Minibinder substitutions against a Bacteroidota DHFR domain-containing protein

Target sequence: MNMKIILGANISANGKVLLGENPDHHAPDQATNSLMQMALQAGNLVIGRKTYDFIAQFPGGIKQMLPGAEVVIISSQPDYPADVPVIGSAKKAISYLAEKGFQDVAVGGGTEIYNLFLDQELVTDIYFNLIPVITGDGGVLGTASQVATRFHLAGSRVLDEGIVQLHLTRNPPDGGSL

Starting binder, 66 residues: DDDDDEDDEELMRDLIKLFRIFMDKEDKGKELSPEDREEFKKFLEKYKDYPQEKIGKALFSVLMDQ

Modelled complex:
């Protein structure tokens, strides 16, 4: 059975990964909840080292943020001190989680981590919450020269506050191969 | 009581402030100052009785928005 590599992100109408420090980039609760449920259903989340370090400032740390899930961090410093697994690449993170018996991998942000997976064409599923804002600020998705990965629309739904969630898949949806 | 939505928005604003403080020091390769650490302590005291599920969701939201 092929493992799903699922990327969930809040993006602007012009395709930018939204910045948490910009109040015009705010995502409503339903958008956040949908991405949180994606991670909880996968049972894991892959994030960057900087994000881990921030969350670790709080008493519950990762356990408070995402109880019951296996969190791993990607860092170019594989001996970086952390109380979760530190892994040096996207492919190694996938292998680690597969060896632990997970069926799916949930890819969290930030933008650098998203691009580690996208630029190597590792992502099988994308959930984009399209926030109806045009912004010049934000993360750019897809940075590898000569890489273009075709996805297929598997579904869409309207969330609260006029947000559209898109589900994109690497392979065509079942029954859509006409 | 609809005051919960305003409280949750304030939680997010307060958390984003801490995130900016942390990332500014991280980008400069510096540790948090004593003044920065006091801001974290104020947050923890202010929200010590806040629903932990809501704190966890707020932390997740900061992660997904960067």
């Amino acid at each position: 059975m092929n493992m799903k590599i699922i990327l969930g992100a809040n993006i602007s109408a012009n395709g930018k990964v939204l910045l948490g420090e910009n109040p015009d980039h705010h995502a409503p609760d339903q958008a956040t909840n949908s991405l949180m449920q994606m991670a909880l259903q996968a049972g894991n989340l892959v994030i960057g080292r900087k994000t881990y370090d921030f969350i670790a400032q709080f008493p519950g740390g990762i356990k408070q943020m995402l109880p019951g899930a296996e969190v791993v961090i990607i860092s170019s410093q594989p001996d970086y001190p952390a109380d979760v697994p530190v892994i040096g690449s996207a492919k190694k993170a996938i292998s680690y989680l597969a060896e632990k018996g997970f069926q799916d991998v949930a890819v969290g942000g930030g933008t650098e981590i998203y691009n580690l997976f996208l630029d190597q064409e590792l992502v099988t599923d994308i959930y984009f919450n399209l926030i109806p804002v045009i912004t010049g600020d934000g993360g750019v998705l897809g940075t590898a020269s000569q890489v273009a990965t075709r996805f297929h629309l598997a579904g869409s739904r309207v969330l609260d506050e006029g947000i559209v969630q898109l589900h994109l898949t690497r392979n065509p949806p079942d029954g859509g191969s006409l | 009581d609809d005051d919960d939505d305003e409280d949750d928005e304030e939680l997010m604003r307060d958390l984003i402030k801490l995130f900016r403080i942390f990332m500014d020091k991280e980008d400069k390769g510096k540790e948090l100052s004593p003044e920065d650490r006091e801001e974290f302590k104020k947050f923890l005291e202010k929200y010590k009785d806040y629903p932990q599920e809501k704190i966890g969701k707020a932390l997740f939201s900061v992660l997904m928005d960067q």

The site included a helical stretch of the target with charged residues (R49, K50, D53) beside hydrophobic ones (F54, I55), the nearby F58, P59, Q64 and M65, and loops around L19 and G110. The binder met it with three helices and its C-terminal residue. All structures and binding changes here were computed from modelled interfaces, not measured.

Trial 1 introduced L44I/G56N into the starting binder, and the modelled interface improved. In helix 2, I44 kept the leucine's contact with target P59. In helix 3, the glycine had only grazed target Q64 and M65, whereas N56 hydrogen-bonded to the backbone of Q64 and lay against M65. An amide reaching an available backbone group is a plausible source of the gain, though neither substitution was tested alone. Both were carried forward.

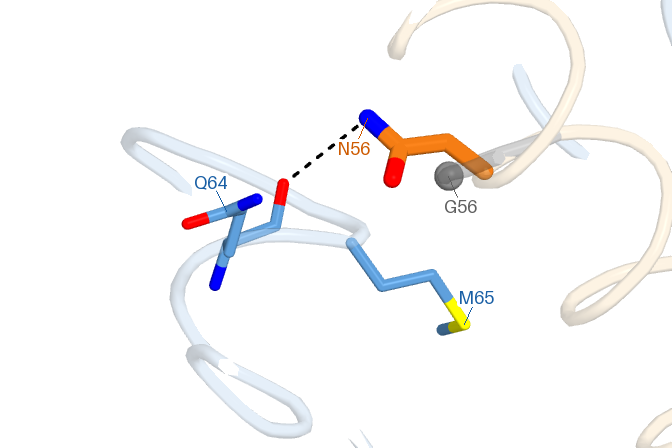
G56N beside target Q64 and M65, with the old side chain in gray, the new one in orange and target residues in blue. Here and below, any dashes link polar atoms that lie close in one sampled model; the discussion ignores those that don't recur across predictions.

Trial 2, R20K/K41A, made no appreciable predicted difference to the best design so far and was set aside. Lysine at binder position 20, in helix 1, reproduced the arginine's hydrogen bond to the backbone of target E21, as another long, flexible donor might. Position 41, in helix 2, had no lasting target contact with either side chain.

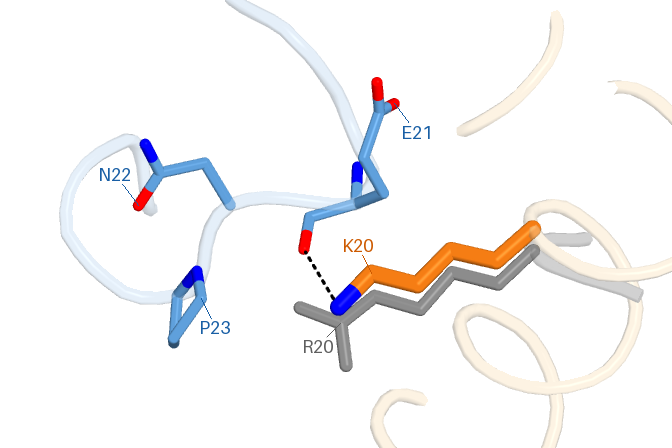
R20K with target E21, N22 and P23.

Trial 3 tested K57R/Q66A, which was computed to be neutral and was not kept. In helix 3, R57 retained the lysine's hydrogen bond to target N33 and added a salt bridge to target D29. Exposed charge pairs often gain little because they compete with water, which may have applied here. The binder's terminal Q66 was by now only loosely associated with target G110 and T111, so alanine had little to remove.

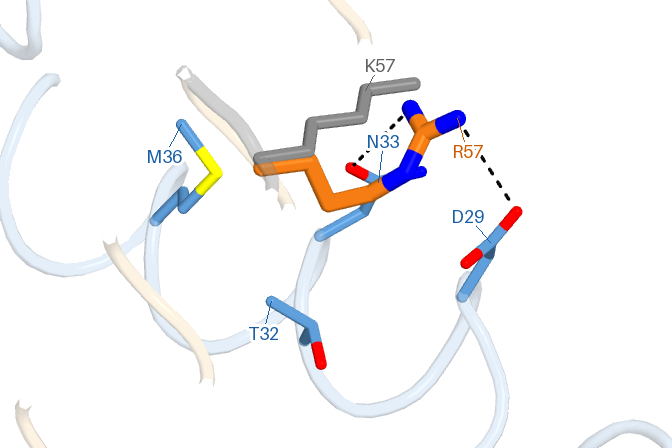
K57R among target D29, T32, N33 and M36.

In trial 4, L59S/Q66L gave a predicted loss and was dropped. Binder L59, in helix 3, had nestled among target I55, F58 and M65, and the small, polar serine reached only M65. The new terminal leucine gained a contact with target T51. Poorer filling of the hydrophobic patch at position 59 seems the likelier cause.

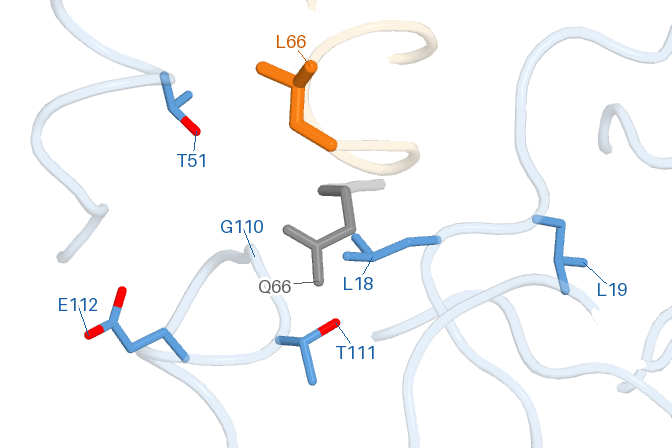
Q66L with target L18, L19, T51, G110, T111 and E112.

E26D/N56S, in trial 5, was predicted to destabilize the complex and was discarded. Binder E26, in helix 1, had formed a salt bridge with target R49 while lying near the like-charged target D53; the shorter aspartate made no persistent contact. S56 still touched target M65 but lost the hydrogen bond to the backbone of target Q64. Both side chains lost reach, and the trial could not separate their effects.

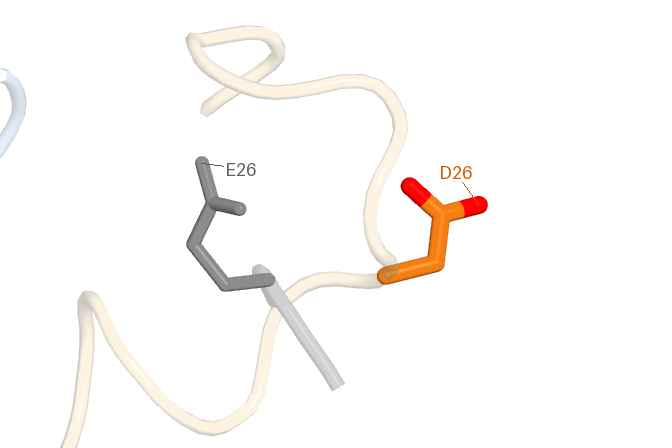
E26D, with the old binder laid onto the new pose and no target residue close enough to be drawn.

Trial 6, I16M/R20I, left predicted binding about level and was not adopted. In helix 1, M16 stayed against target E21 and exchanged a contact with target P23 for one with G20. I20 also touched target E21, but its hydrocarbon side chain could not donate the arginine's hydrogen bond. This suggested that the bond contributed little.

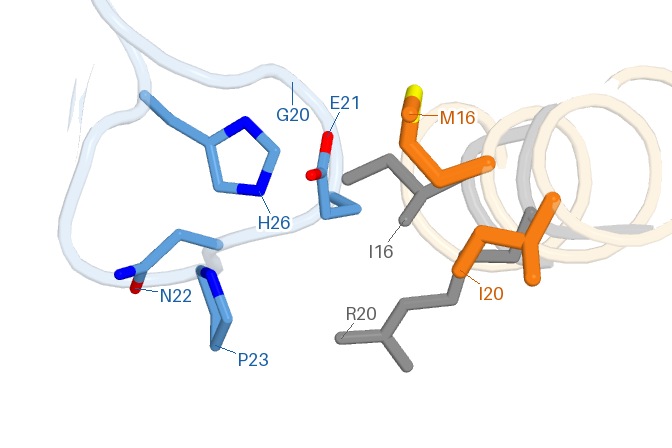
I16M/R20I beside target G20, E21, N22, P23 and H26.

For trial 7, I44S/Q66Y was computed to be unfavorable, so neither was retained. Serine gave up the contact that binder I44 had made with target P59, whose ring suits a nonpolar partner. The terminal tyrosine, for all its size, only brushed target L18, G20, E21 and T111. Uncovering the proline may explain the result, although a cost from the tyrosine cannot be excluded.

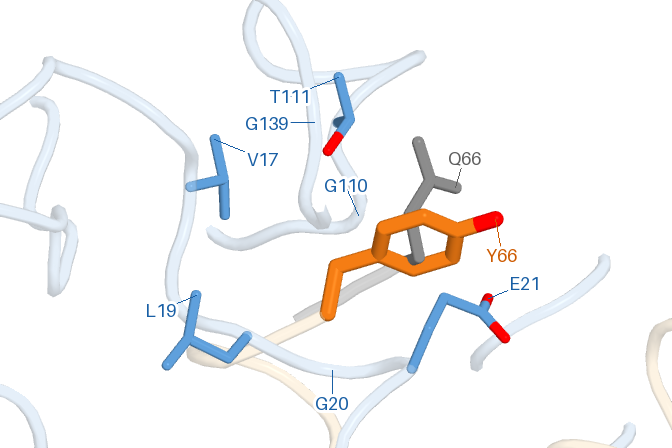
Q66Y near target V17, L19, G20, E21, G110 and T111.

With D27Y/L59I in trial 8, the modelled interface deteriorated, and the pair was dropped. Binder D27, in helix 1, had only skimmed target K50, and tyrosine found no stable partner. I59 kept target F58 and M65 but lost I55, as serine had. Binder N56 also shifted its hydrogen bond off the backbone of target Q64. Isoleucine branches closer to the main chain than leucine, so shape may have mattered at position 59 as well as hydrophobicity.

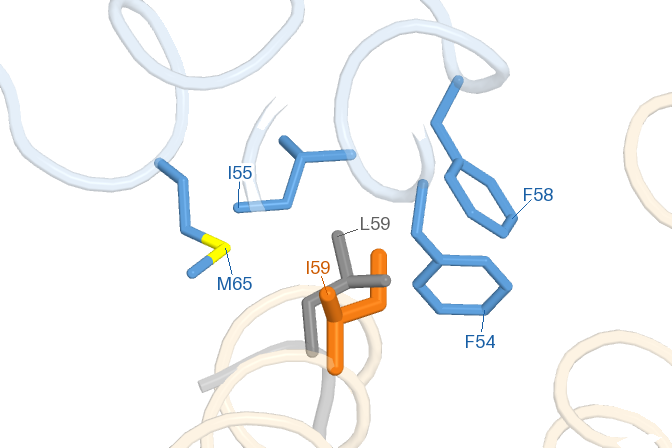
L59I among target F54, I55, F58 and M65.

Trial 9 combined K57L/L63I, both in helix 3, for a predicted gain. L57 gave up the hydrogen bond to target N33 and the contact with M36, and rested against target D29, T32 and N33. I63 lost target I47, kept T51, I55 and M65, and gained a main-chain hydrogen bond with target G110. In this model the binder's Q66 was also hydrogen-bonded to target T51 and T111. The pair may have seated the end of the helix more snugly, but neither can be credited alone. Both joined L44I/G56N in the best design so far.

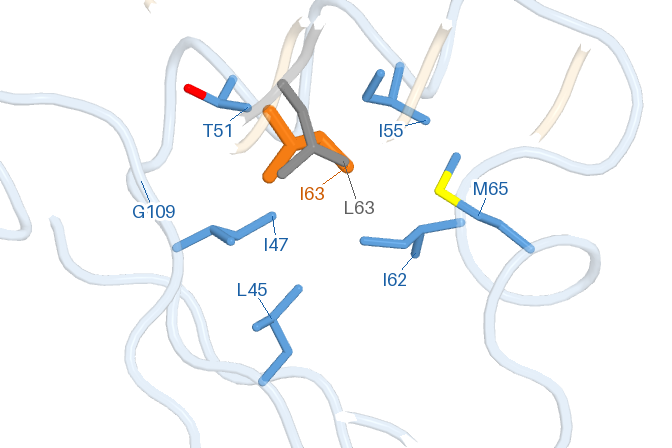
L63I among target L45, I47, T51, I55, I62, M65 and G109.

Trial 10, K42A/Q66H, was expected neither to help nor to hurt and was not kept. Binder position 42, in helix 2, made no regular contact before or after. Histidine, which like glutamine can donate and accept hydrogen bonds, preserved the bond to target T51 and a main-chain bond to T111, and bonded to the backbone of target G110.

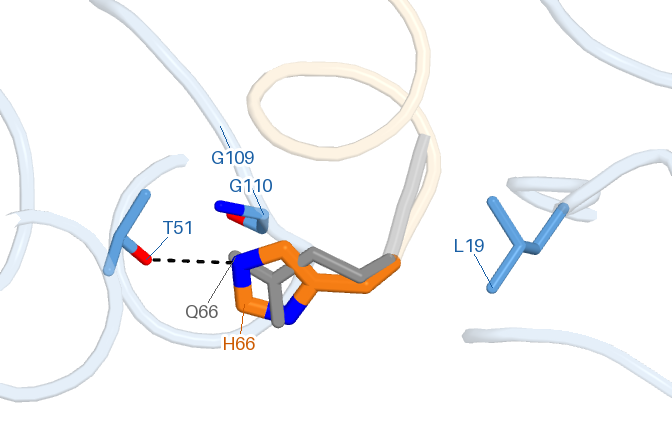
Q66H with target L19, T51, G109 and G110.

In trial 11, E26A/Q66H brought no clear predicted change and was set aside. H66 behaved as before. A26 still touched target K50 but lost both the salt bridge with target R49 and the like-charge approach to D53. Attraction and repulsion may have roughly cancelled. In hindsight this pointed toward N56S as the cost in trial 5, although aspartate, unlike alanine, had lost contact altogether.

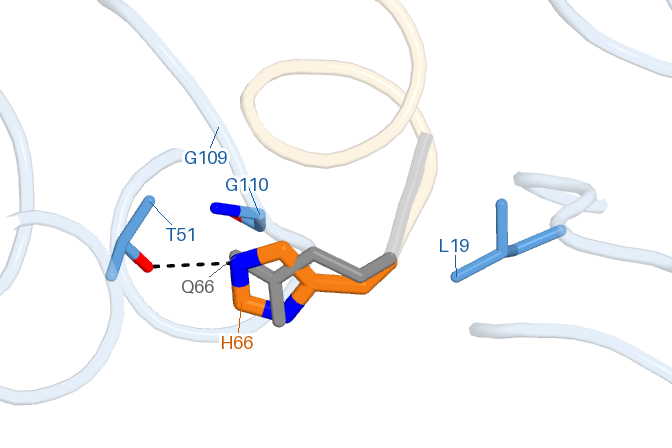
Q66H, from the E26A/Q66H design, beside target L19, T51, G109 and G110.

L15A/Q66H, in trial 12, was also computed to be neutral and was not adopted. H66 repeated its contacts. Binder L15, in helix 1, had lain against target F54 and F58, while alanine only grazed F54. Binder L59 picked up a contact with target F54, which may have compensated for the smaller side chain.

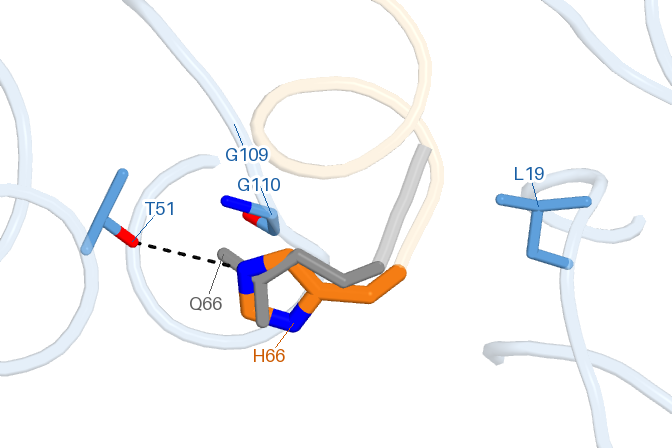
Q66H, from the L15A/Q66H design, near target L19, T51, G109 and G110.

Trial 13 tried E9H/I16L in helix 1; the modelled interface held level, and the pair was not kept. H9 touched target P23 as the glutamate had. L16 kept target L19 but lost G20 and E21. Together with trial 6, this suggested that the target loop accepted several nonpolar shapes at binder position 16.

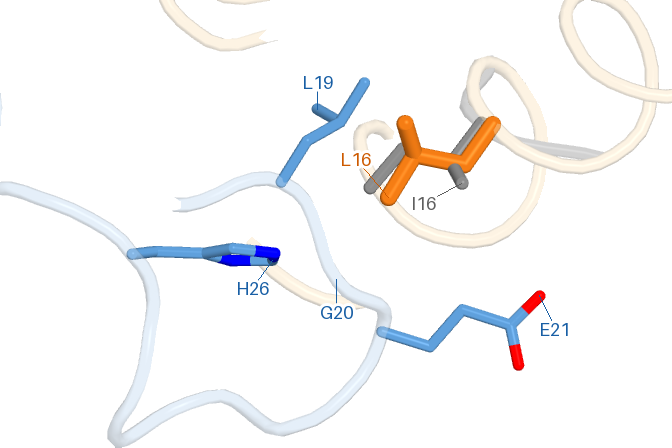
I16L beside target L19, G20, E21 and H26.

Trial 14, L18D/L57V, produced a large predicted loss and was discarded. Binder L18, in helix 1, had covered target F54 and F58, and aspartate held no contact with either. The shorter V57 kept target D29 and T32 but lost N33. A carboxylate is costly to strip of water and a poor match for nonpolar rings, so L18D was probably the main cause, though it was not isolated.

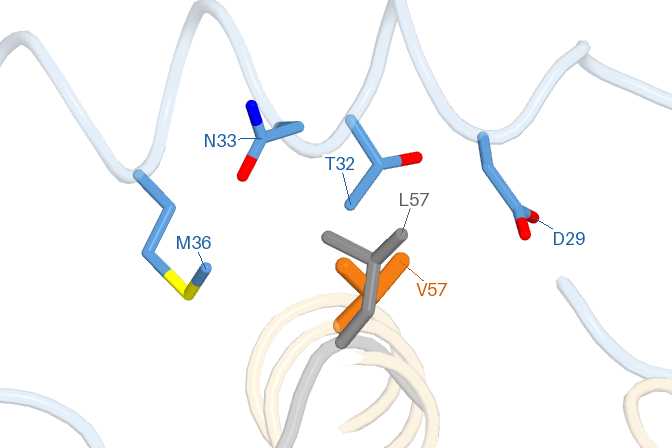
L57V with target D29, T32, N33 and M36.

In trial 15, E9S/S61T left predicted binding essentially unchanged and was not retained. S9 loosened the contact with target P23. In helix 3, T61 lay at the margin of target L19 and T32, just as the serine had. Both binder positions appeared peripheral.

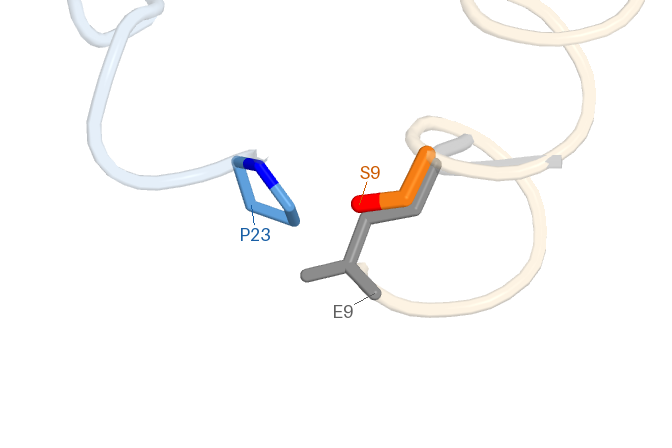
E9S next to target P23.

Trial 16, L18Y/Q66S, was expected to hurt and was dropped. Y18 kept target F54 and hydrogen-bonded to target Q57, but lost F58, as aspartate had. S66, shorter than glutamine, no longer made the hydrogen bonds to target T51 and T111. Either change could account for the loss. Alanine had been tolerated at position 66, but at a stage when those bonds were absent.

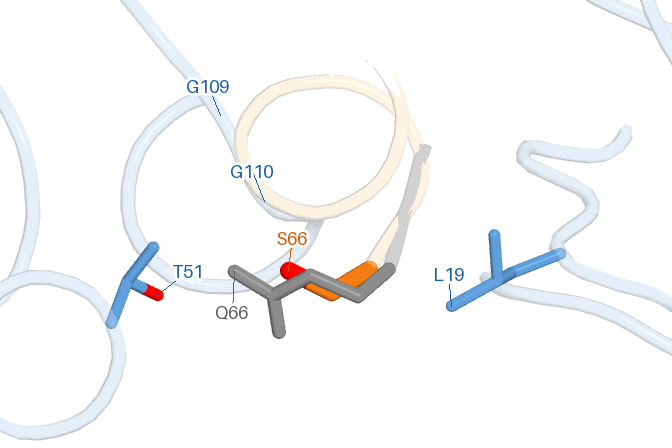
Q66S with target L19, T51, G109 and G110.

The best design overall came from trial 9. It carried L44I/G56N/K57L/L63I, had a confidently modelled interface and was predicted to bind better than the starting binder.

Final sequence: DDDDDEDDEELMRDLIKLFRIFMDKEDKGKELSPEDREEFKKFIEKYKDYPQEKINLALFSVIMDQ

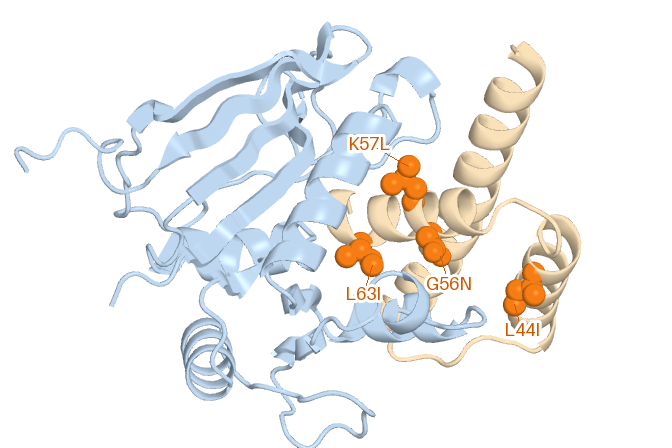
The final complex, with the target in pale blue, the binder in pale orange and the side chains that differ from the start as orange spheres.

The predictions favored a binder that covered the hydrophobic patch around target F54, I55, F58, P59 and M65. That meant leucine at binder positions 18 and 59 and a nonpolar side chain such as isoleucine at 44. Binder F19, F22, F40, F43 and F60 also lined the interface but were never varied. Along helix 3, the favored combination was asparagine at 56 near target Q64 and M65, leucine at 57 against target D29, T32 and N33, and isoleucine at 63 beside target T51. At 66, glutamine or histidine could hydrogen-bond to target T51. Binder positions 9, 15, 16, 20, 41, 42 and 61 tolerated the replacements tried, and neither adding a salt bridge at 57 nor removing one with alanine at 26 made a clear predicted difference. Since every substitution came in a pair, the cautions are inferences: avoid charge or a bulky polar ring at 18, serine at 44, 56 or 59, isoleucine at 59, and shortening the terminal side chain once it is hydrogen-bonded to the target.